Student: How does a binder grip a site where an exposed strand needs hydrogen-bond partners, while the side chains around it are largely hydrophobic? The target is a Pvc16 N-terminal domain-containing protein from Leptolyngbya.

Its sequence is: MIPAISKALANVLAIETSLNEVERVDFNPPSQSLMGKAALNIYCYNYCCAEKKPTLPEVALAFVISAWDTPAWGDQPLLSEALSSLKKHRQLEPKFLSPELEDYQALSIEVNAIPAIEPVVLWESLGLPMRPALYVTVKVPT

The starting minibinder, of 92 residues, is: GRFVRERDFKDFSYFQANFVYDQSKNTLRANATARTKDGKTYRMDVSLDYDDLLDEVREERGDDDDREVGHNDVLDYAFFRILRRIKRAIRQ

Structure prediction before any mutation:
């Protein structure tokens, strides 16, 4: 499930931004070795499931998206493009979903103002200085 | 991949898990909180060796499966492992 949703995010961004290629996305925990190897990192750091009455639990996956084609300090045009792209897709259309997700309707995407884990704590555990990033929640309908 | 099923969560009003990779220790720290519909709270905070998780995912796939195992595969596996542990604790 998580791999398929992560890939769907990368597919949207490859089509709608200067990323152009899904192969330029890394999905592993971010590290300094990404510089010169990947343009974006999409890292899943939280899984939340809460009951919505009277239906089945709503699943929410939290991702942090960071750019690695430029230094952490300064302008990050690819990250800005990614923000604009994801805001247009409050729901991921089925055409971006892999076959294993085709039984579900469109997934909802939200760029969060409040991350599921405080950013300073998250980046410290990764062993990295905090850097500009998007905090994105994907909600999965049941 | 697998989505949440009704039977997996029908006794829960809330479930959350945080997965944080610790580079210095090469561990995946899983912090989970579950609340049952009758109001009981269960918590789990464990650190799992990342290479052990990779090996376990490979074992589940068998020797004939040559697909690469990535972080997202480890997360899917770790989530089900944590869920099973909490369900076992509820039954005790």
């Amino acid at each position: 499930m998580i791999p398929a949703i992560s890939k769907a995010l990368a597919n949207v961004l490859a089509i709608e931004t200067s990323l152009n290629e899904v192969e330029r996305v890394d999905f592993n925990p971010p590290s300094q070795s990404l510089m010169g190897k990947a343009a974006l990192n999409i890292y899943c750091y939280n899984y939340c499931c809460a009951e919505k009455k009277p239906t089945l639990p709503e699943v929410a996956l939290a991702f942090v998206i960071s750019a690695w084609d430029t230094p952490a300090w300064g302008d990050q045009p690819l990250l800005s493009e990614a923000l604009s792209s994801l805001k247009k897709h409050r729901q991921l259309e089925p055409k971006f979903l892999s076959p294993e997700l085709e039984d579900y309707q469109a997934l909802s995407i939200e760029v969060n103002a409040i991350p599921a884990i405080e950013p300073v704590v998250l980046w410290e555990s990764l062993g990295l200085p905090m850097r500009p990033a998007l905090y994105v929640t994907v909600k999965v309908p049941t | 991949g697998r989505f949440v099923r009704e039977r997996d969560f029908k006794d829960f009003s809330y479930f959350q898990a945080n997965f944080v990779y610790d580079q210095s220790k090469n561990t995946l720290r899983a912090n989970a909180t579950a609340r049952t519909k009758d109001g009981k709270t269960y918590r789990m905070d464990v650190s799992l060796d990342y290479d052990d998780l990779l090996d376990e995912v490979r074992e589940e796939r068998g020797d004939d499966d040559d697909r690469e195992v990535g972080h997202n595969d480890v997360l899917d596996y770790a989530f089900f492992r944590i869920l099973r542990r909490i369900k076992r604790a509820i039954r005790q």

Tutor: The binder's first strand pairs, backbone to backbone, with target Tyr45, Tyr47, Cys49 and Glu51, while its second helix covers the target's N-terminus. Every structure and binding effect here is computed, not measured. Each step edits the best binder so far, called the parent.

Student: Binder Asp76 hydrogen-bonds to the backbone of target Met1 and Ile2. Would changing aspartate 76 to threonine hurt binding?

Tutor: No, likely no real effect, so the parent stays. Threonine only grazes target Ile2 and Pro3, but binder Arg2 gains a backbone hydrogen bond with target Met1, which may compensate.

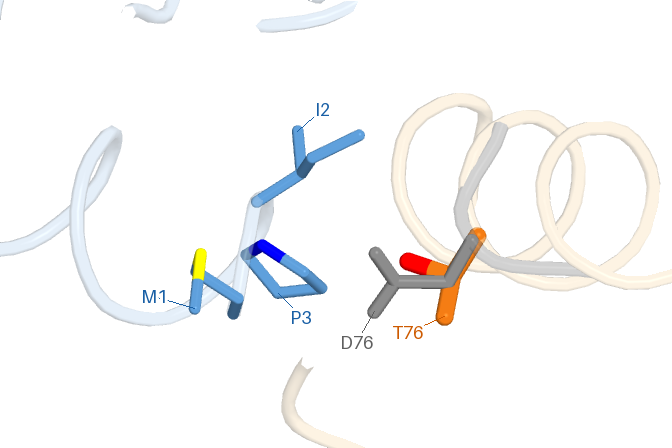
Aspartate 76 to threonine near target Met1, Ile2 and Pro3, with the old side chain gray, the new orange and target residues blue. These views use one predicted model apiece and draw its polar contacts as dashes; only those that persist from model to model count as bonds in the text.

Student: Binder Asn72 touches target Ile2 and Pro3 and hydrogen-bonds to Ser6, while binder Asp73 brushes Pro3. Should asparagine 72 to serine, with aspartate 73 to glutamate, count as a gain-of-binding variant?

Tutor: No, it is predicted to lose binding. Both new residues keep the old contacts, which leaves the loss unexplained.

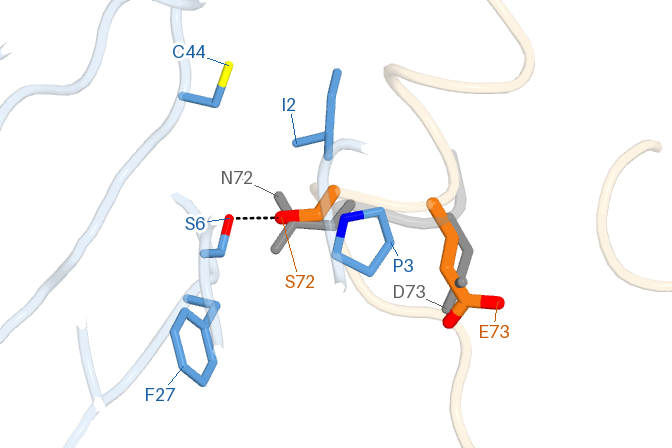
Asparagine 72 to serine and aspartate 73 to glutamate, near target Ile2, Pro3 and Ser6.

Student: On the binder's strand, Tyr21 rests against target Pro29, and its backbone hydrogen-bonds to target Tyr43. Is tyrosine 21 to glutamate likely to hurt the interaction?

Tutor: Yes, the predicted damage is large, and the binder can no longer be placed reliably. A charged carboxylate is probably a poor substitute for an aromatic ring against proline.

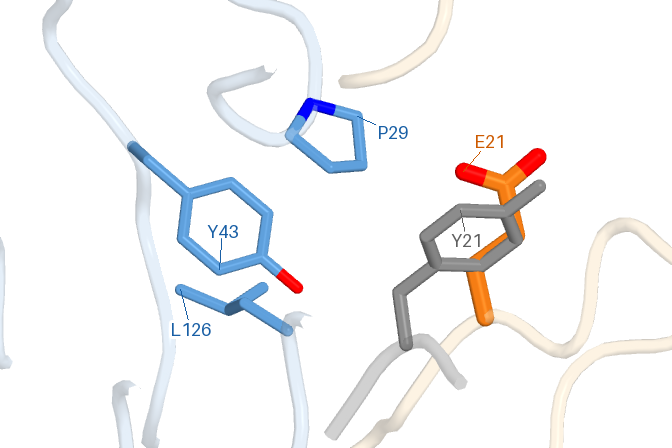
Tyrosine 21 to glutamate, near target Pro29 and Tyr43.

Student: In the binder's helix, Leu75 contacts target Ile2 and Cys44, and Phe79 contacts target Tyr47. In which direction do leucine 75 to tyrosine and phenylalanine 79 to methionine push binding?

Tutor: Steeply downward in the prediction, with no trustworthy bound arrangement. Tyrosine may crowd the site, or methionine may give up useful aromatic packing, but the two effects cannot be separated.

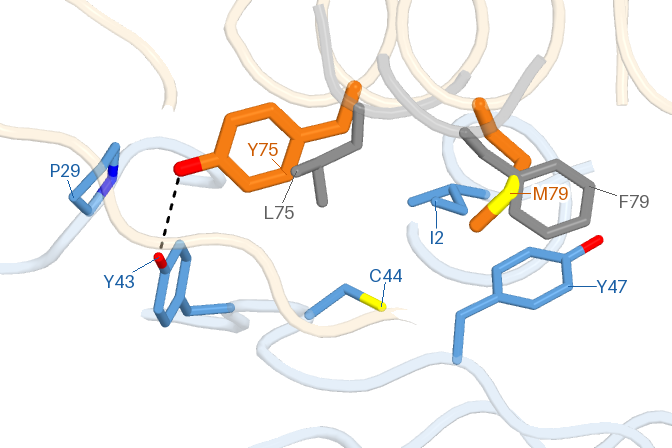
Leucine 75 to tyrosine and phenylalanine 79 to methionine, near target Ile2, Cys44 and Tyr47.

Student: Binder Ala17 pairs with the backbone of target Tyr47. Would alanine 17 to leucine hurt how the binder sticks?

Tutor: No, little change is expected. Leucine keeps the same pairing, which uses only main-chain atoms, so the larger side chain seems to add little. The parent stays.

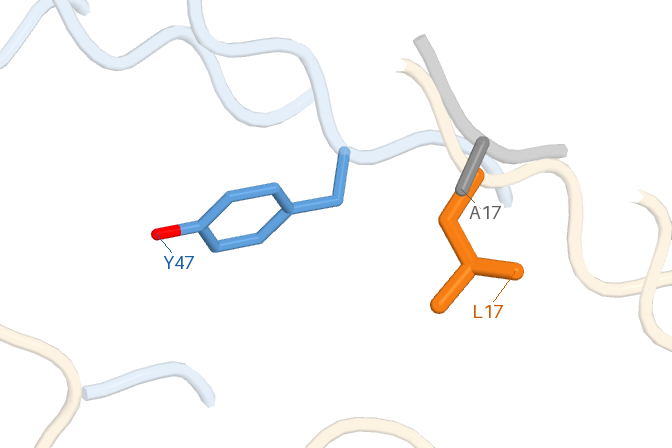
Alanine 17 to leucine, beside target Tyr47.

Student: Back to binder Asn72, against target Ile2, Pro3 and Ser6. Should asparagine 72 to tyrosine be considered a gain?

Tutor: No, modelled binding weakens. The tyrosine also reaches target Phe27 and Cys44, and hydrogen-bonds to the backbone of Ile42 and Cys44. However, binder Phe3 leaves target Met1, Leu101 and Tyr104. Fitting the ring may shift the binder, so more local contact need not mean a better interface.

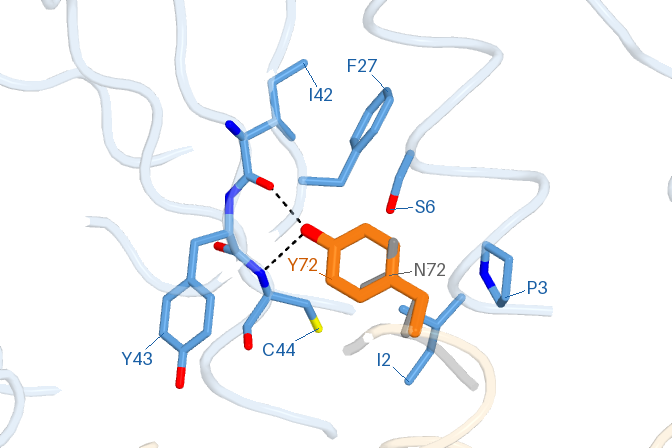
Asparagine 72 to tyrosine, near target Ser6, Phe27, Ile42 and Cys44.

Student: Binder Asn18 hydrogen-bonds to target Asn46 and touches Ile117, while binder Tyr21 meets target Pro29 and Tyr43. Are asparagine 18 to phenylalanine and tyrosine 21 to phenylalanine together likely to hurt?

Tutor: Yes, they are predicted to. The new rings still touch target Ile117 and Pro29, but the hydrogen bonds to Asn46 and Tyr43 disappear, and binder Phe3 again loses contacts. The missing bonds may matter, though neither edit can be blamed alone.

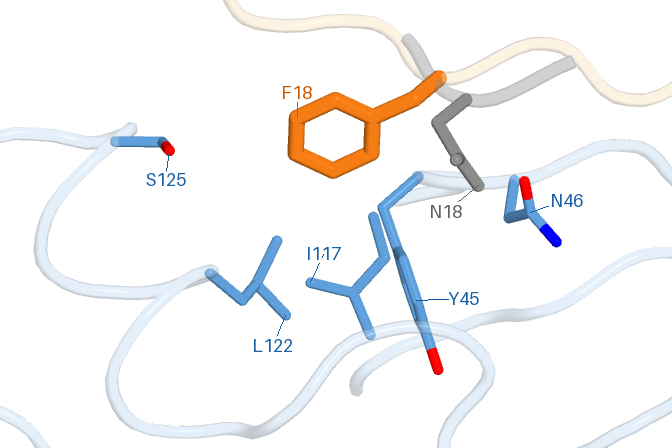
Asparagine 18 to phenylalanine, near target Tyr45, Asn46 and Ile117.

Student: Binder Leu75 lies against target Ile2 and Cys44. Which way does leucine 75 to isoleucine push binding?

Tutor: Nowhere; predicted binding stays put. Isoleucine keeps target Ile2 and loses Cys44, suggesting that leucine's exact shape is dispensable. Binder Phe3 loses the same contacts here too, so that alone is a weak explanation for the previous two losses.

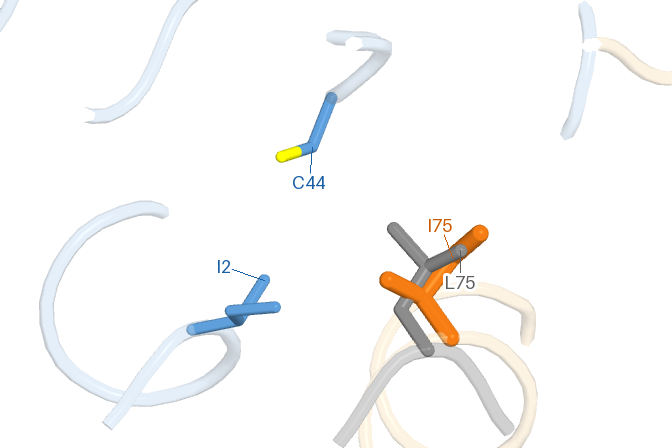
Leucine 75 to isoleucine, near target Ile2 and Cys44.

Student: Binder Phe19 pairs with the backbone of target Tyr45. Would phenylalanine 19 to lysine hurt?

Tutor: No, it is computed to have no real effect. The pairing survives, as it does at position 17. Binder Val20 gains contact with target Ser125 and Leu126, perhaps offsetting the helix's lost contacts with target Asn28 and Ile2. The starting design remains the parent.

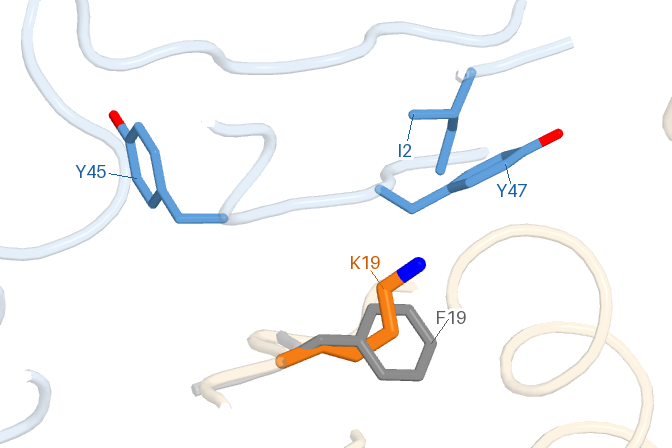
Phenylalanine 19 to lysine, near target Tyr45 and Tyr47.

Student: On the same strand, binder Gln16 leans on target Cys48. Is glutamine 16 to serine a gain-of-binding edit?

Tutor: Yes, it gains predicted binding and becomes the parent. Serine hydrogen-bonds to target Asn46, and the backbone of binder Phe19 gains a bond to target Tyr43. A short polar side chain may let the strands settle together better.

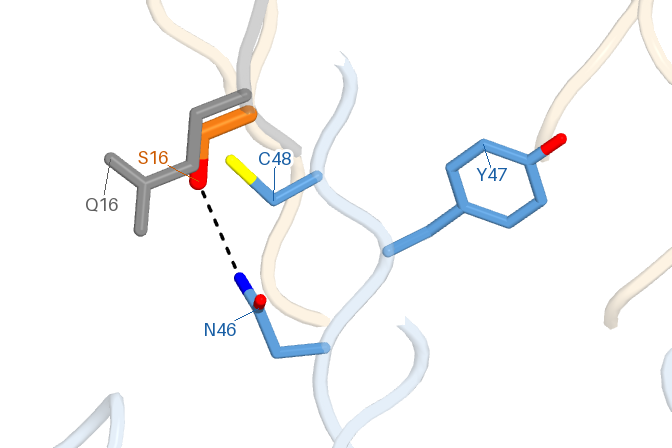
Glutamine 16 to serine, near target Asn46 and Cys48.

Student: In this parent, Asp76 bonds to the backbone of target Met1 and Ile2, and touches Ile2 and Pro3. Is aspartate 76 to tryptophan likely to harm the interaction?

Tutor: Yes, weaker binding is expected. Tryptophan lies against target Met1, Ile2 and Tyr47 without those hydrogen bonds. Threonine also loses them at no evident cost, so the likelier problem is a bulky ring beside the polar N-terminus.

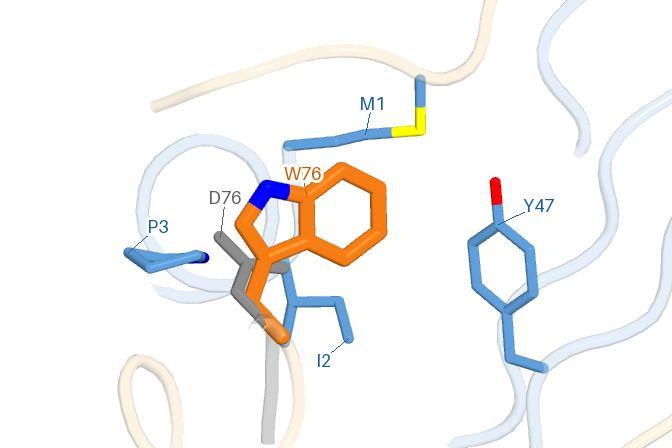
Aspartate 76 to tryptophan, near target Met1, Ile2 and Tyr47.

Student: Binder Ser16 now hydrogen-bonds to target Asn46. In which direction does serine 16 to alanine move binding?

Tutor: Downward, by the prediction, so serine stays. Alanine touches target Cys48, and the bonds to target Asn46 and Tyr43 that came with serine vanish. Since alanine is also small, the hydroxyl appears to matter in this parent.

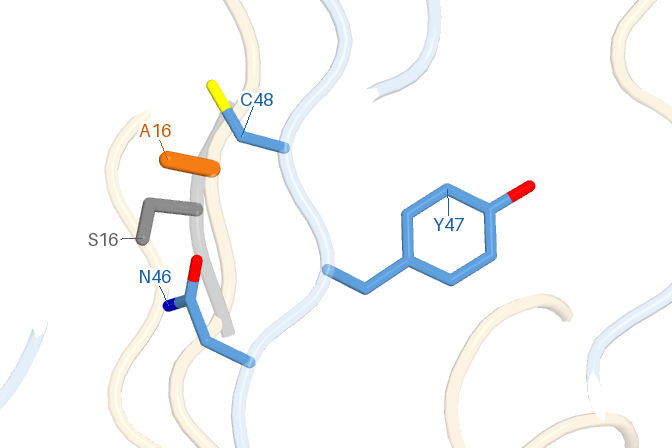
Serine 16 to alanine, near target Asn46 and Cys48.

Student: Binder Asn18 still meets target Asn46 and Ile117, and Gln23, in a binder loop, skims target Ser31. Would asparagine 18 to phenylalanine with glutamine 23 to histidine hurt?

Tutor: No, the pair is actually predicted to help, and both edits join the parent. Phe18 nestles against target Tyr45, Asn46, Ala116 and Ile117, trading a hydrogen bond for broader, mostly hydrophobic contact. His23 touches target Pro29 and bonds to the backbone of Pro30. Either could contribute, and Phe18 also appears in an earlier losing pair, so it cannot take the credit alone.

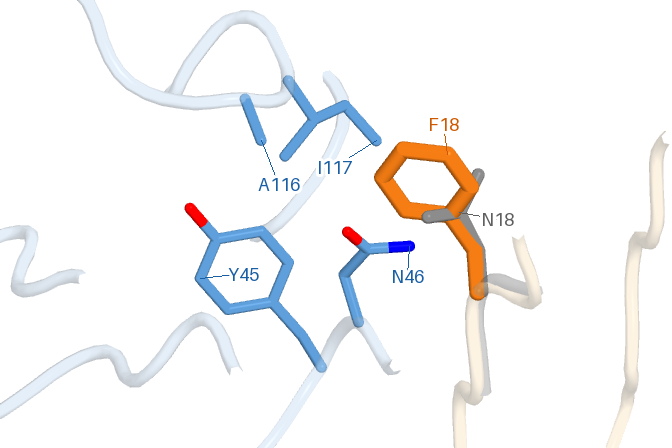
Asparagine 18 to phenylalanine, near target Tyr45, Asn46, Ala116 and Ile117.

Student: Binder Leu75 still contacts target Ile2 and Cys44. Should leucine 75 to glutamine be considered a gain?

Tutor: Yes, computed binding improves, and this becomes the parent. Glutamine hydrogen-bonds to the backbone of target Cys44, probably satisfying a polar group that leucine and isoleucine cannot. Elsewhere, binder Phe18 reaches target Leu122 and binder Phe19 reaches target Tyr47. Binder Ser16 loses its bond to target Asn46, so that bond is not needed in every setting.

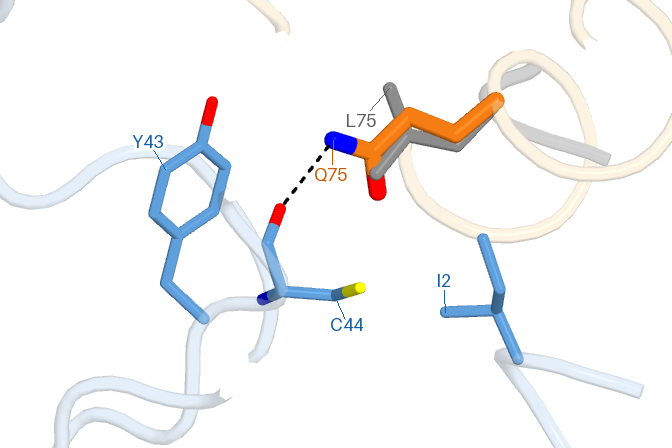
Leucine 75 to glutamine, near target Ile2, Tyr43 and Cys44.

Student: Val4, in a binder loop, touches target Cys49 and Val59, and binder Asn72 touches target Ile2 and Pro3. Are valine 4 to proline and asparagine 72 to glycine likely to hurt?

Tutor: No, the predicted interaction is about the same, and the parent stays. Proline meets target Met1 and Val59, while glycine hardly reaches Ile2 and Pro3. Contacts with target Asn46 return as binder Phe9 loses others, so the changes may cancel.

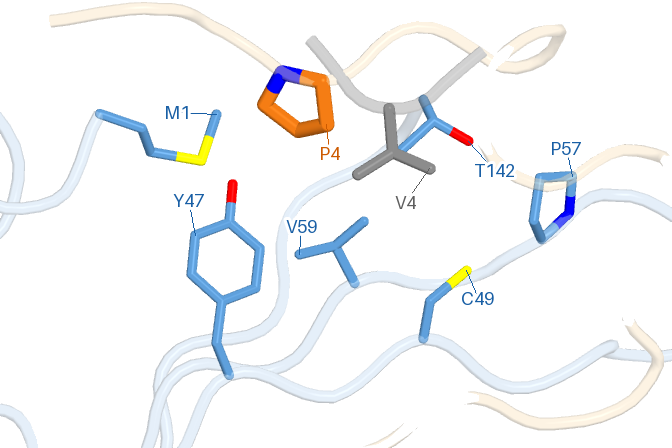
Valine 4 to proline, near target Met1, Cys49 and Val59.

Student: Binder Ala17 pairs with target Tyr47, and binder Asp73 rests on target Pro3. Which way do alanine 17 to valine and aspartate 73 to glutamate push binding?

Tutor: Neither way in the prediction, so they are not kept. Valine preserves the pairing and its backbone adds a bond to target Asn46, while glutamate still touches Pro3. Both seem to do much the same job as the residues they replace.

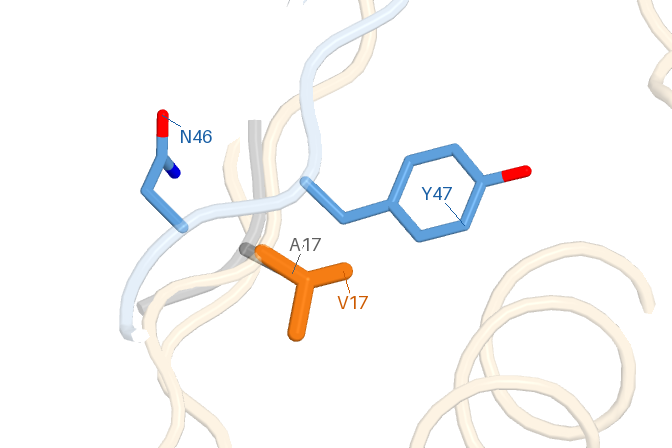
Alanine 17 to valine, near target Asn46 and Tyr47.

Student: Which design is best overall?

Tutor: The one carrying glutamine 16 to serine, asparagine 18 to phenylalanine, glutamine 23 to histidine and leucine 75 to glutamine. It is predicted to bind far better than the start, with a confidently modelled interface.

Its sequence is: GRFVRERDFKDFSYFSAFFVYDHSKNTLRANATARTKDGKTYRMDVSLDYDDLLDEVREERGDDDDREVGHNDVQDYAFFRILRRIKRAIRQ

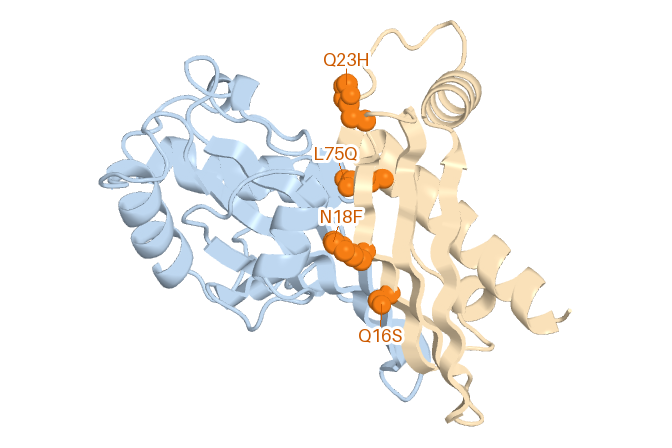
The final complex, with the target pale blue, the binder pale orange and side chains that differ from the start as orange spheres.

Student: What does this target want from a binder?

Tutor: The predictions favor a strand whose positions 13, 15, 17 and 19 pair with the target's backbone, with some freedom of side chain at 17 and 19. They favor a small hydroxyl-bearing residue at 16. Phenylalanine at 18 covers target Tyr45, Ile117 and Leu122, although its benefit appears only alongside histidine at 23, whose own contacts do not persist in the final model.

On the binder's helix, they favor glutamine at 75, reaching the backbone of target Cys44, and a compact polar residue at 76 beside the target's N-terminus. Binder Phe79 stays against target Tyr47.

They disfavor bulky rings at binder positions 72 and 76, alanine at 16, and the pairs Ser72 with Glu73 and Phe18 with Phe21. Above all, they argue against replacing binder Tyr21 with glutamate, or combining tyrosine at 75 with methionine at 79.